Editing a Minibinder Against an Amidohydrolase Family Protein

The target is an amidohydrolase family protein from the Terrabacteria group.

Target sequence: MGIRNIHIHKGPTITPLNRDAFDVADVDDAASCFPELNFIVEHVGLPRLEDFCWIATQEKNVYAGLAVAIALIHDRPRYFAHIISELLYWLDEDRIIFGSDYAIWEPKWIIEKFLEFELPEDIQEETGVTFDLEVKKKILAGNAARLYNIDIEKQKEKLKNCQLSKRIA

Starting binder: GSFFFFFFFFFFDDDDDFLVIVHFSADDLSDESVKFIAKQLRQAADFLDGGSKFTDEELAEFVKENATSDSTIFISPDGIRVDN

In silico complex, binder last:
């Protein structure tokens, strides 16, 4: 049994104008039928975030994939604040994953913006959530490392003695 | 062909060490897929410690020789390794 984490693409990366193309309802059925699997929903069902949050509240093996949504930090910072605060409120900090289901554009810039981002005070007061460095580290690394059984410290040690990078150069 | 391709980035800012992790799953490792993966690896390595010392071509050879269609690649300033 090797595969436990299923990435599901539900969001605006295709060219639909039909709202049904963003329907996350079949994720609910899959998560209910296979509770031993984890379902990572890329793009969190945007623009229908509320439908995603409802399903994730009901199914504890449903995870939020921030992928393209994280790029909204630049263009729509208050909307990004809305997205992240709703996810923290309904799912909590342990079920949110930074990552991509295709390719990350400008990964250094996006990660720096994510680390710098602060929730507006009014949103923090309304929701009661916090978005501090420890939460950001879980979203960037810790949650996915747990889901994929990756020992980060062991991998860092293995890389210190890696001969492949020197032989390639 | 088309393929599904998963990857995620892990960044560690403990003692200023960074680790990037790229996990992917693809239908196959066609020359086109290998070139795409290599570009992603190079861009991720550019994030680390002032940029990658590897060309896209060197990374493509690394992927072709060491990875499968379902692999996890680990990248740090010290080097690159793969788990299959």
């Amino acid at each position: 049994m090797g595969i436990r984490n299923i990435h599901i693409h539900k969001g605006p990366t295709i060219t639909p104008l039909n709202r049904d193309a963003f329907d996350v309802a079949d994720v609910d059925d899959a998560a209910s039928c296979f509770p031993e699997l984890n379902f990572i929903v890329e793009h969190v069902g945007l623009p229908r975030l509320e439908d995603f949050c409802w399903i994730a509240t009901q199914e504890k093996n449903v995870y939020a994939g921030l992928a393209v949504a994280i790029a909204l930090i630049h263009d729509r910072p208050r909307y990004f604040a809305h997205i992240i605060s709703e996810l923290l409120y309904w799912l909590d900090e342990d079920r949110i994953i930074f990552g991509s289901d295709y390719a990350i554009w400008e990964p250094k810039w996006i990660i720096e913006k994510f680390l710098e981002f602060e929730l507006p005070e009014d949103i923090q007061e309304e929701t009661g959530v916090t978005f501090d460095l420890e939460v950001k580290k879980k979203i960037l690394a810790g949650n996915a490392a747990r889901l994929y059984n990756i020992d980060i410290e062991k991998q860092k040690e293995k890389l210190k003695n890696c001969q492949l990078s020197k032989r390639i150069a | 062909g088309s393929f599904f391709f998963f990857f995620f980035f892990f960044f560690f800012d403990d003692d200023d060490d960074f680790l990037v992790i790229v996990h992917f799953s693809a239908d196959d490792l066609s020359d086109e897929s290998v070139k795409f993966i290599a570009k992603q690896l190079r861009q991720a390595a550019d994030f680390l410690d002032g940029g990658s010392k590897f060309t896209d071509e060197e990374l493509a050879e690394f992927v072709k020789e060491n990875a499968t269609s379902d692999s996890t690649i680990f990248i740090s300033p010290d080097g690159i390794r793969v788990d299959n």

All structures and binding outcomes here are computed predictions, not measurements.

1. Does F5Y cost us anything against the parent sequence, meaning the best design so far? Result: No cost; predicted binding holds. In the binder's first strand, F5 only grazes target D101, whereas Y5 rests against target H9. Binder F74 meanwhile loses target I150, so the changes may offset each other. The starting design remains the parent sequence.

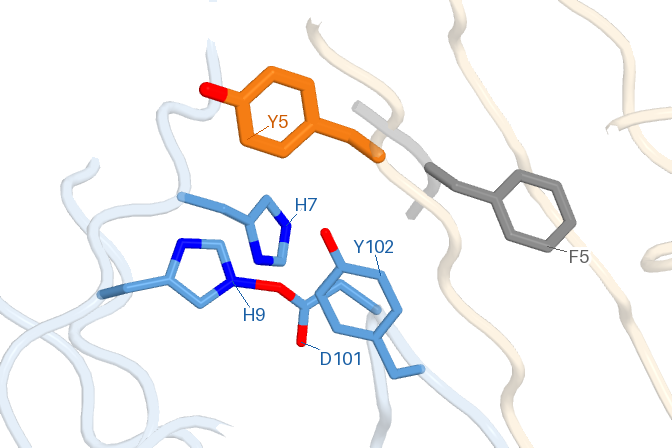
F5Y near target H7, H9, D101 and Y102, with the old side chain gray, the new one orange and the target's residues blue. Dashes in these pictures mark polar contacts in a single prediction; a bond that most other predictions lack is treated as absent in the text.

2. Is F74Y bad news for binding? Result: No, the predicted news is neutral. In the third strand, F74 lies against target I150, Q155 and L159. Tyrosine keeps Q155 and L159 but gives up I150, and its hydroxyl brings no evident benefit. We keep phenylalanine.

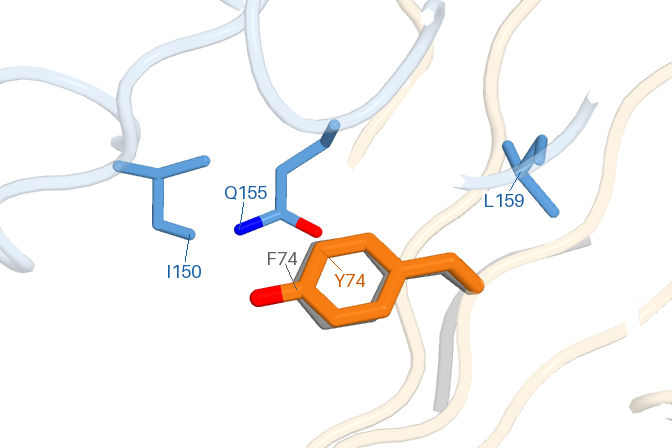
F74Y with target I150, Q155 and L159.

3. What is the predicted binding consequence of F8Q? Result: None. F8, in the first strand, merely brushes target F98, G99 and S100, and glutamine is just as loosely engaged with G99, S100 and A103. The ring apparently contributes little here, and the edit is not kept.

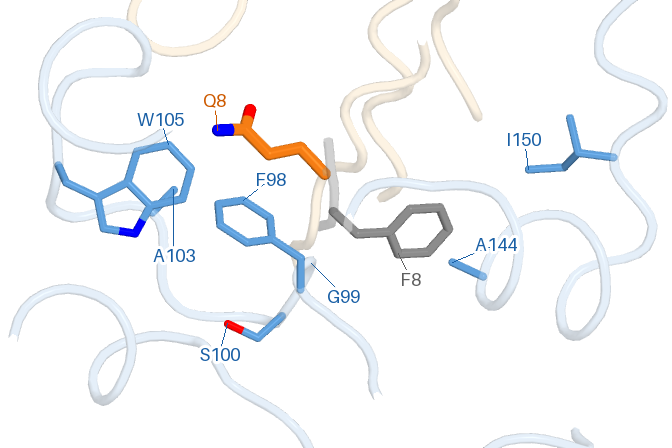
F8Q with target F98, G99, S100 and A103.

4. Would dropping F7Y from the panel mean missing a better binder? Result: No, it is predicted to bind about the same. F7, also in the first strand, lies against target S100 and shares a backbone hydrogen bond with it. Y7 meets target H7 instead, while binder F10 gains a backbone hydrogen bond with target A141. The strand seems to trade one attachment for another, and the parent sequence stands.

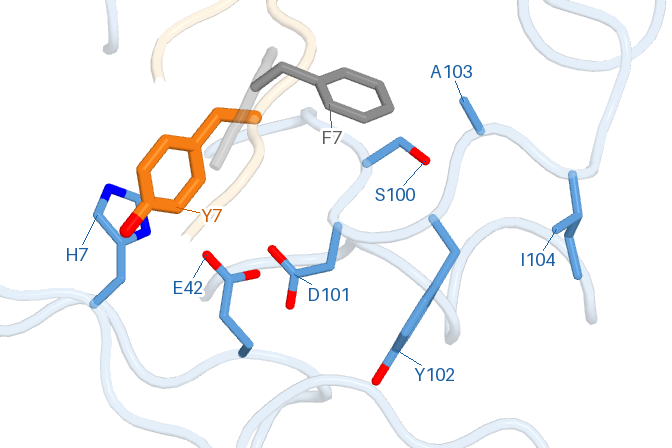
F7Y with target H7, S100, D101 and Y102.

5. Would you expect F12P to loosen the binder's hold? Result: No, the modelled hold is essentially unchanged. F12, in the loop after the first strand, has no stable partner at this stage. Proline, which restricts the backbone, just reaches target K137, and binder D13 gains a salt bridge to that lysine. We leave the edit behind.

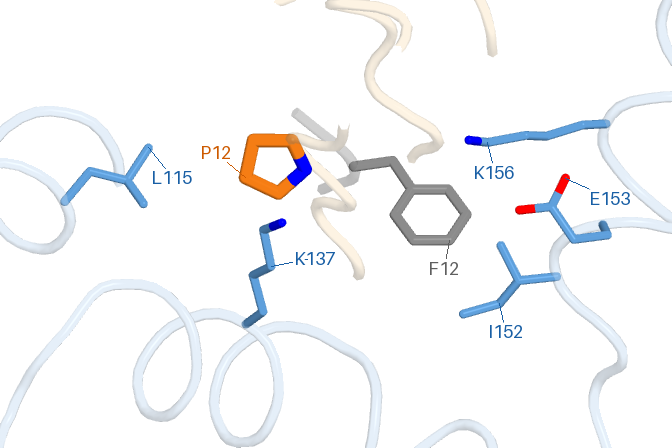
F12P with target L115, K137 and K156.

6. Does F8M strengthen binding? Result: No, predicted binding stays about the same. Flexible methionine settles against target Y102, where F8 only skimmed target residues 98 to 100. With glutamine also neutral, position 8 looks tolerant of quite different side chains. F8 stays.

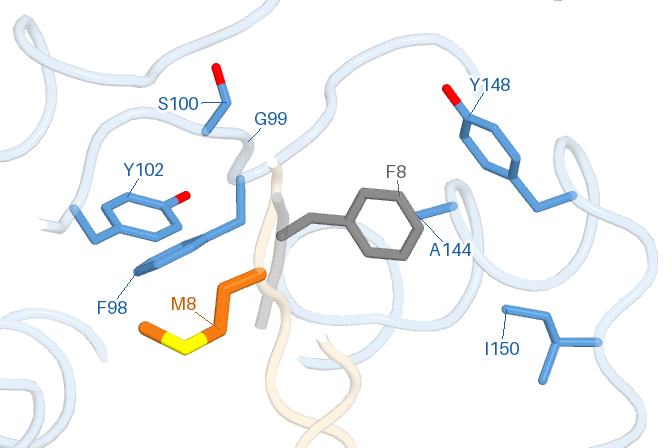
F8M with target F98, G99, S100 and Y102.

7. Does D78W cost us anything? Result: No, computed binding holds. D78 sits in a binder loop against target L159 and K160. The much larger tryptophan keeps both and adds target K156, while binder F54 loses target S165. Extra bulk buys no net gain, so it is not carried forward.

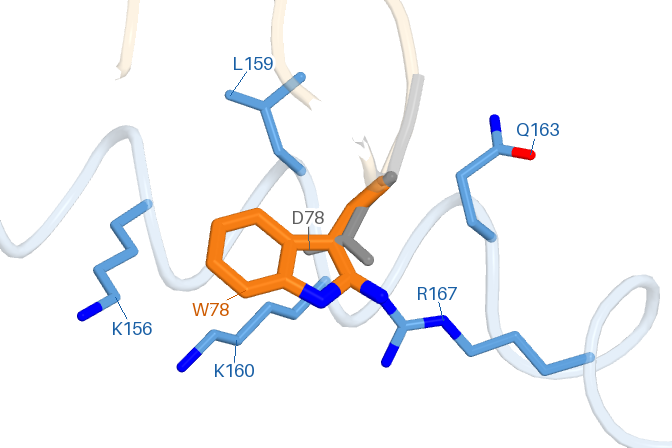
D78W with target K156, L159 and K160.

8. Is F47Y bad news for binding? Result: No, the prediction is neutral. F47, in the binder's first helix, rests on target P107 and K108. Tyrosine reaches along that target helix to K108, I111 and E112. A more polar ring fits without helping, and the parent sequence is unchanged.

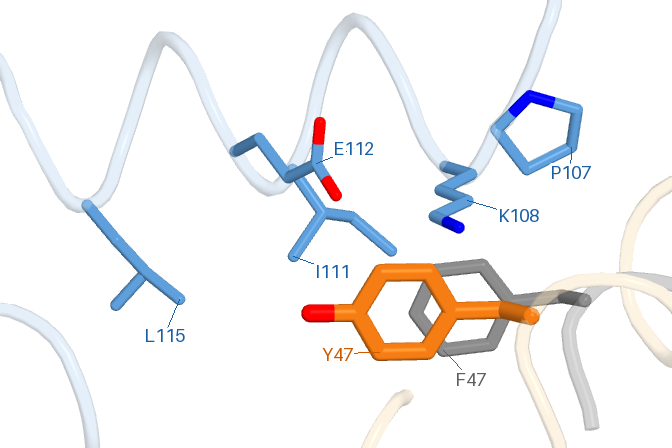
F47Y with target P107, K108, I111 and E112.

9. What is the predicted binding consequence of F47I? Result: Improvement. Isoleucine keeps target K108 and exchanges P107 for I111. Elsewhere, binder F7 gains target I97 and A144, and binder F9 gains A145, although binder F54 and F62 lose contacts. Tyrosine also reached I111 without benefit, so that contact alone is an unlikely explanation. Perhaps the smaller, branched side chain lets the first strand seat better on these nonpolar residues. F47I becomes the parent sequence.

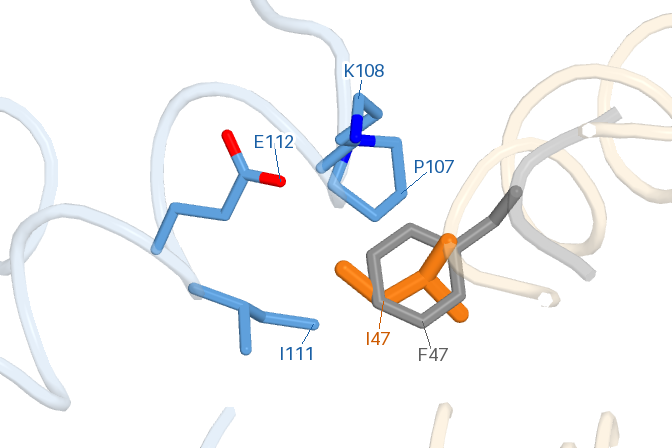
F47I with target P107, K108 and I111.

10. Would dropping F6R from the panel mean missing a better binder? Result: No, drop it; predicted binding declines sharply. In the parent sequence, F6 lies against target Y102. Arginine instead hydrogen-bonds to target H7, the binder shifts, and its F5 and F7 both lose H7. A long, charged side chain may disturb the seating of this aromatic strand by more than a hydrogen bond can repay.

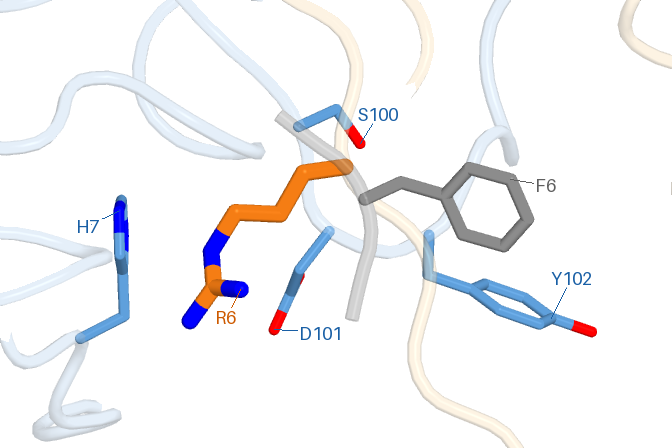
F6R with target H7, S100, D101 and Y102.

11. Would you expect F36L to loosen the binder's hold? Result: No, the modelled hold is about the same. F36, in the first helix, touches target Y102, while the shorter leucine finds no lasting partner. That aromatic contact appears dispensable, but the edit gains nothing and is not kept.

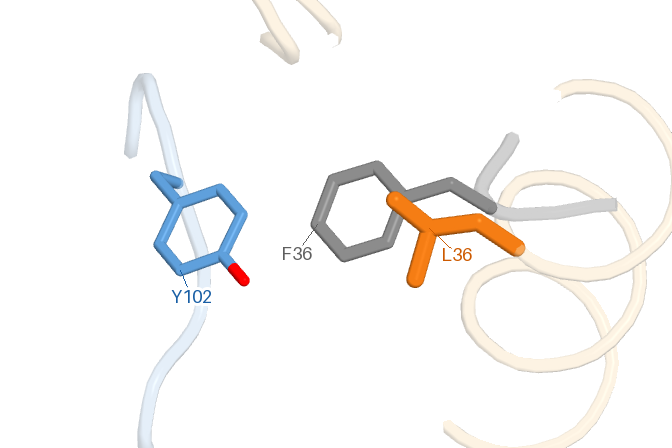
F36L with target Y102.

12. Does D13P strengthen binding? Result: No, predicted binding gets much weaker. Loop residue D13 forms a salt bridge with target K156, despite lying near the like-charged target E153. Proline meets target L133 and K137 instead, the binder moves, and its F7 loses target H7, I97 and A144. Either the missing charge or the constrained backbone could be responsible, and this edit cannot separate them. D13 stays.

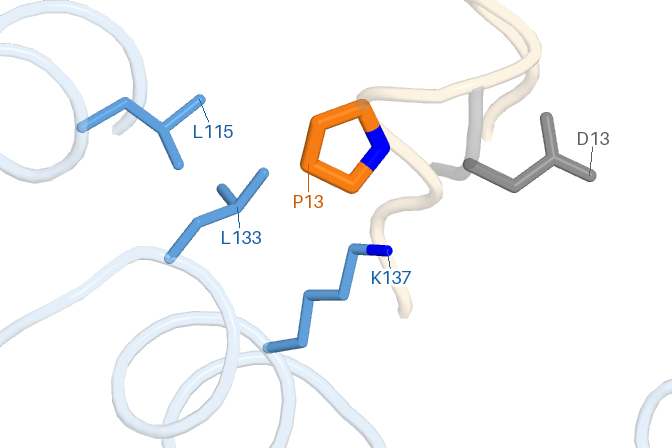
D13P with target L115, L133 and K137, the old binder laid onto the new pose.

13. Does L19S cost us anything? Result: Yes, a great deal of predicted binding is lost. In the second strand, L19 makes a hydrophobic contact with target I152. Small, polar serine only grazes target K156. The binder again repositions, and its F7 loses target I97, A144 and Y148. Leucine probably helps hold the neighboring strand in place, and we retain it.

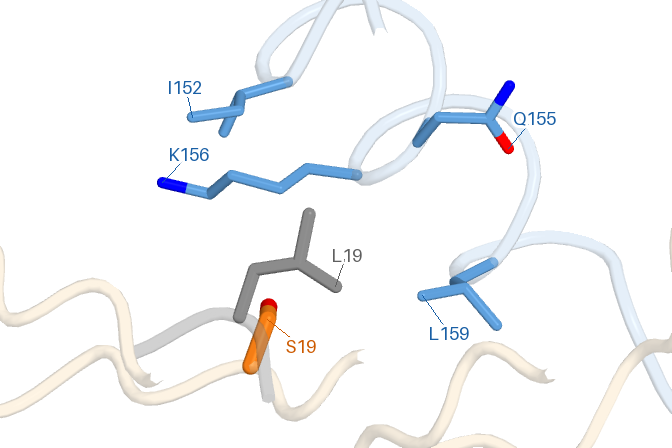
L19S with target I152, Q155, K156 and L159.

14. Is F11Y bad news for binding? Result: No, good news: predicted binding rises. At the end of the first strand, F11 lies against target A141, I152 and K156. Tyrosine keeps A141 and I152 but no longer rests on K156. A hydroxyl could suit this partly charged neighborhood, but no new hydrogen bond appears, and the contacts do not explain the gain. F11Y joins F47I in the parent sequence.

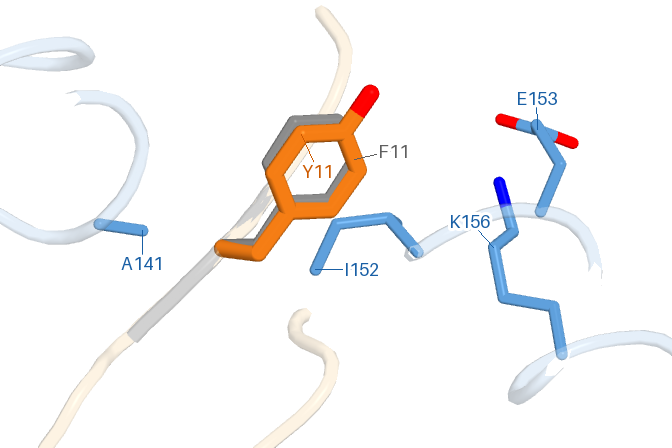
F11Y with target A141, I152, E153 and K156.

15. What is the predicted binding consequence of F18L? Result: Decline, and a large one. Loop residue F18 rests on target I111, while leucine makes no persistent contact. Binder F5 and F7 also lose target S100, and binder F8 loses its backbone hydrogen bond with target G99. Being hydrophobic seems insufficient here, and the ring's reach may be what matters. We keep F18.

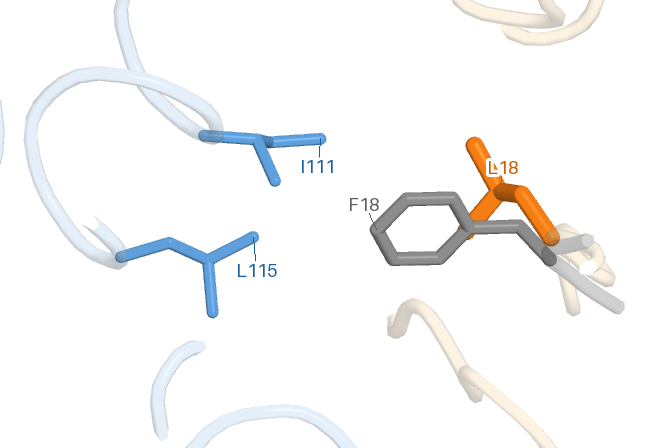
F18L with target I111 and L115.

16. Would dropping K53D from the panel mean missing a better binder? Result: No, drop it; predicted binding falls steeply. Loop residue K53 has no regular target partner, and aspartate only brushes target R167 and I168. Yet the binder shifts, with its F5, F7 and F10 losing target S100, A144 and F98, respectively. The charge reversal may act indirectly, since the local contacts do not account for the loss.

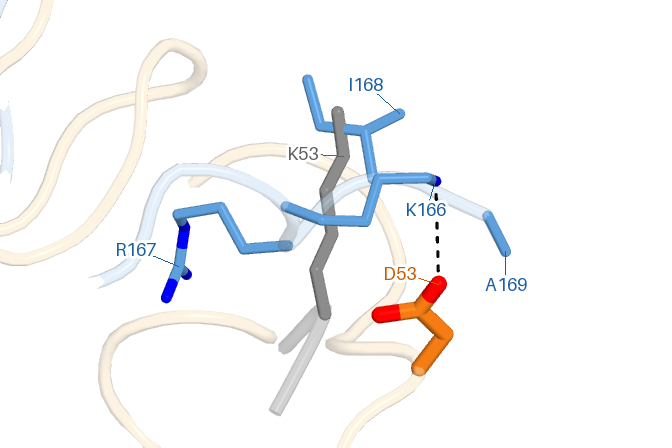
K53D with target K166, R167, I168 and A169, the old binder laid onto the new pose.

The best design is the parent sequence from round 14, carrying F11Y+F47I. It is predicted to bind far better than the starting design, and its interface is modelled with confidence.

Final binder: GSFFFFFFFFYFDDDDDFLVIVHFSADDLSDESVKFIAKQLRQAADILDGGSKFTDEELAEFVKENATSDSTIFISPDGIRVDN

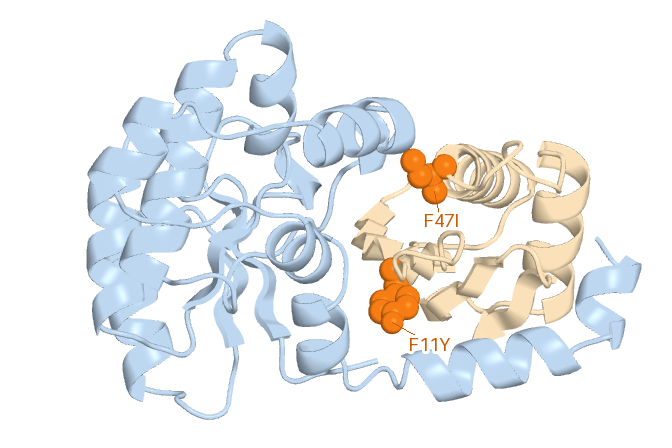
The whole final complex, with the target pale blue, the binder pale orange and the side chains that differ from the start as orange spheres.

So what does this target want? The predictions favor an aromatic first strand, binder positions 5 to 11, whose backbone hydrogen-bonds at positions 6, 8 and 10 to target D101, G99 and L140. Binder F7 and F9 cover a largely nonpolar surface including target I97, A144, Y148 and I150, and tyrosine is preferred to phenylalanine at position 11. Around that strand, they favor phenylalanine at 18 and isoleucine at 47, both against target I111, along with leucine at 19 against target I152.

Acidic binder residues meet the target's lysines, with D13 and D16 pairing with K156, and D14 with K137, though only D13 was edited. Binder F74, D78, R81 and D83 add contacts along target Q155 to K160. Positions 5, 7, 8, 12, 74 and 78 tolerate the edits tried, but only the starting design was used to test them.

The predictions argue against arginine at 6, proline at 13, leucine at 18, serine at 19 and aspartate at 53. Each comes with lost contacts along the first strand, which suggests that keeping this strand seated matters more than adding a contact elsewhere.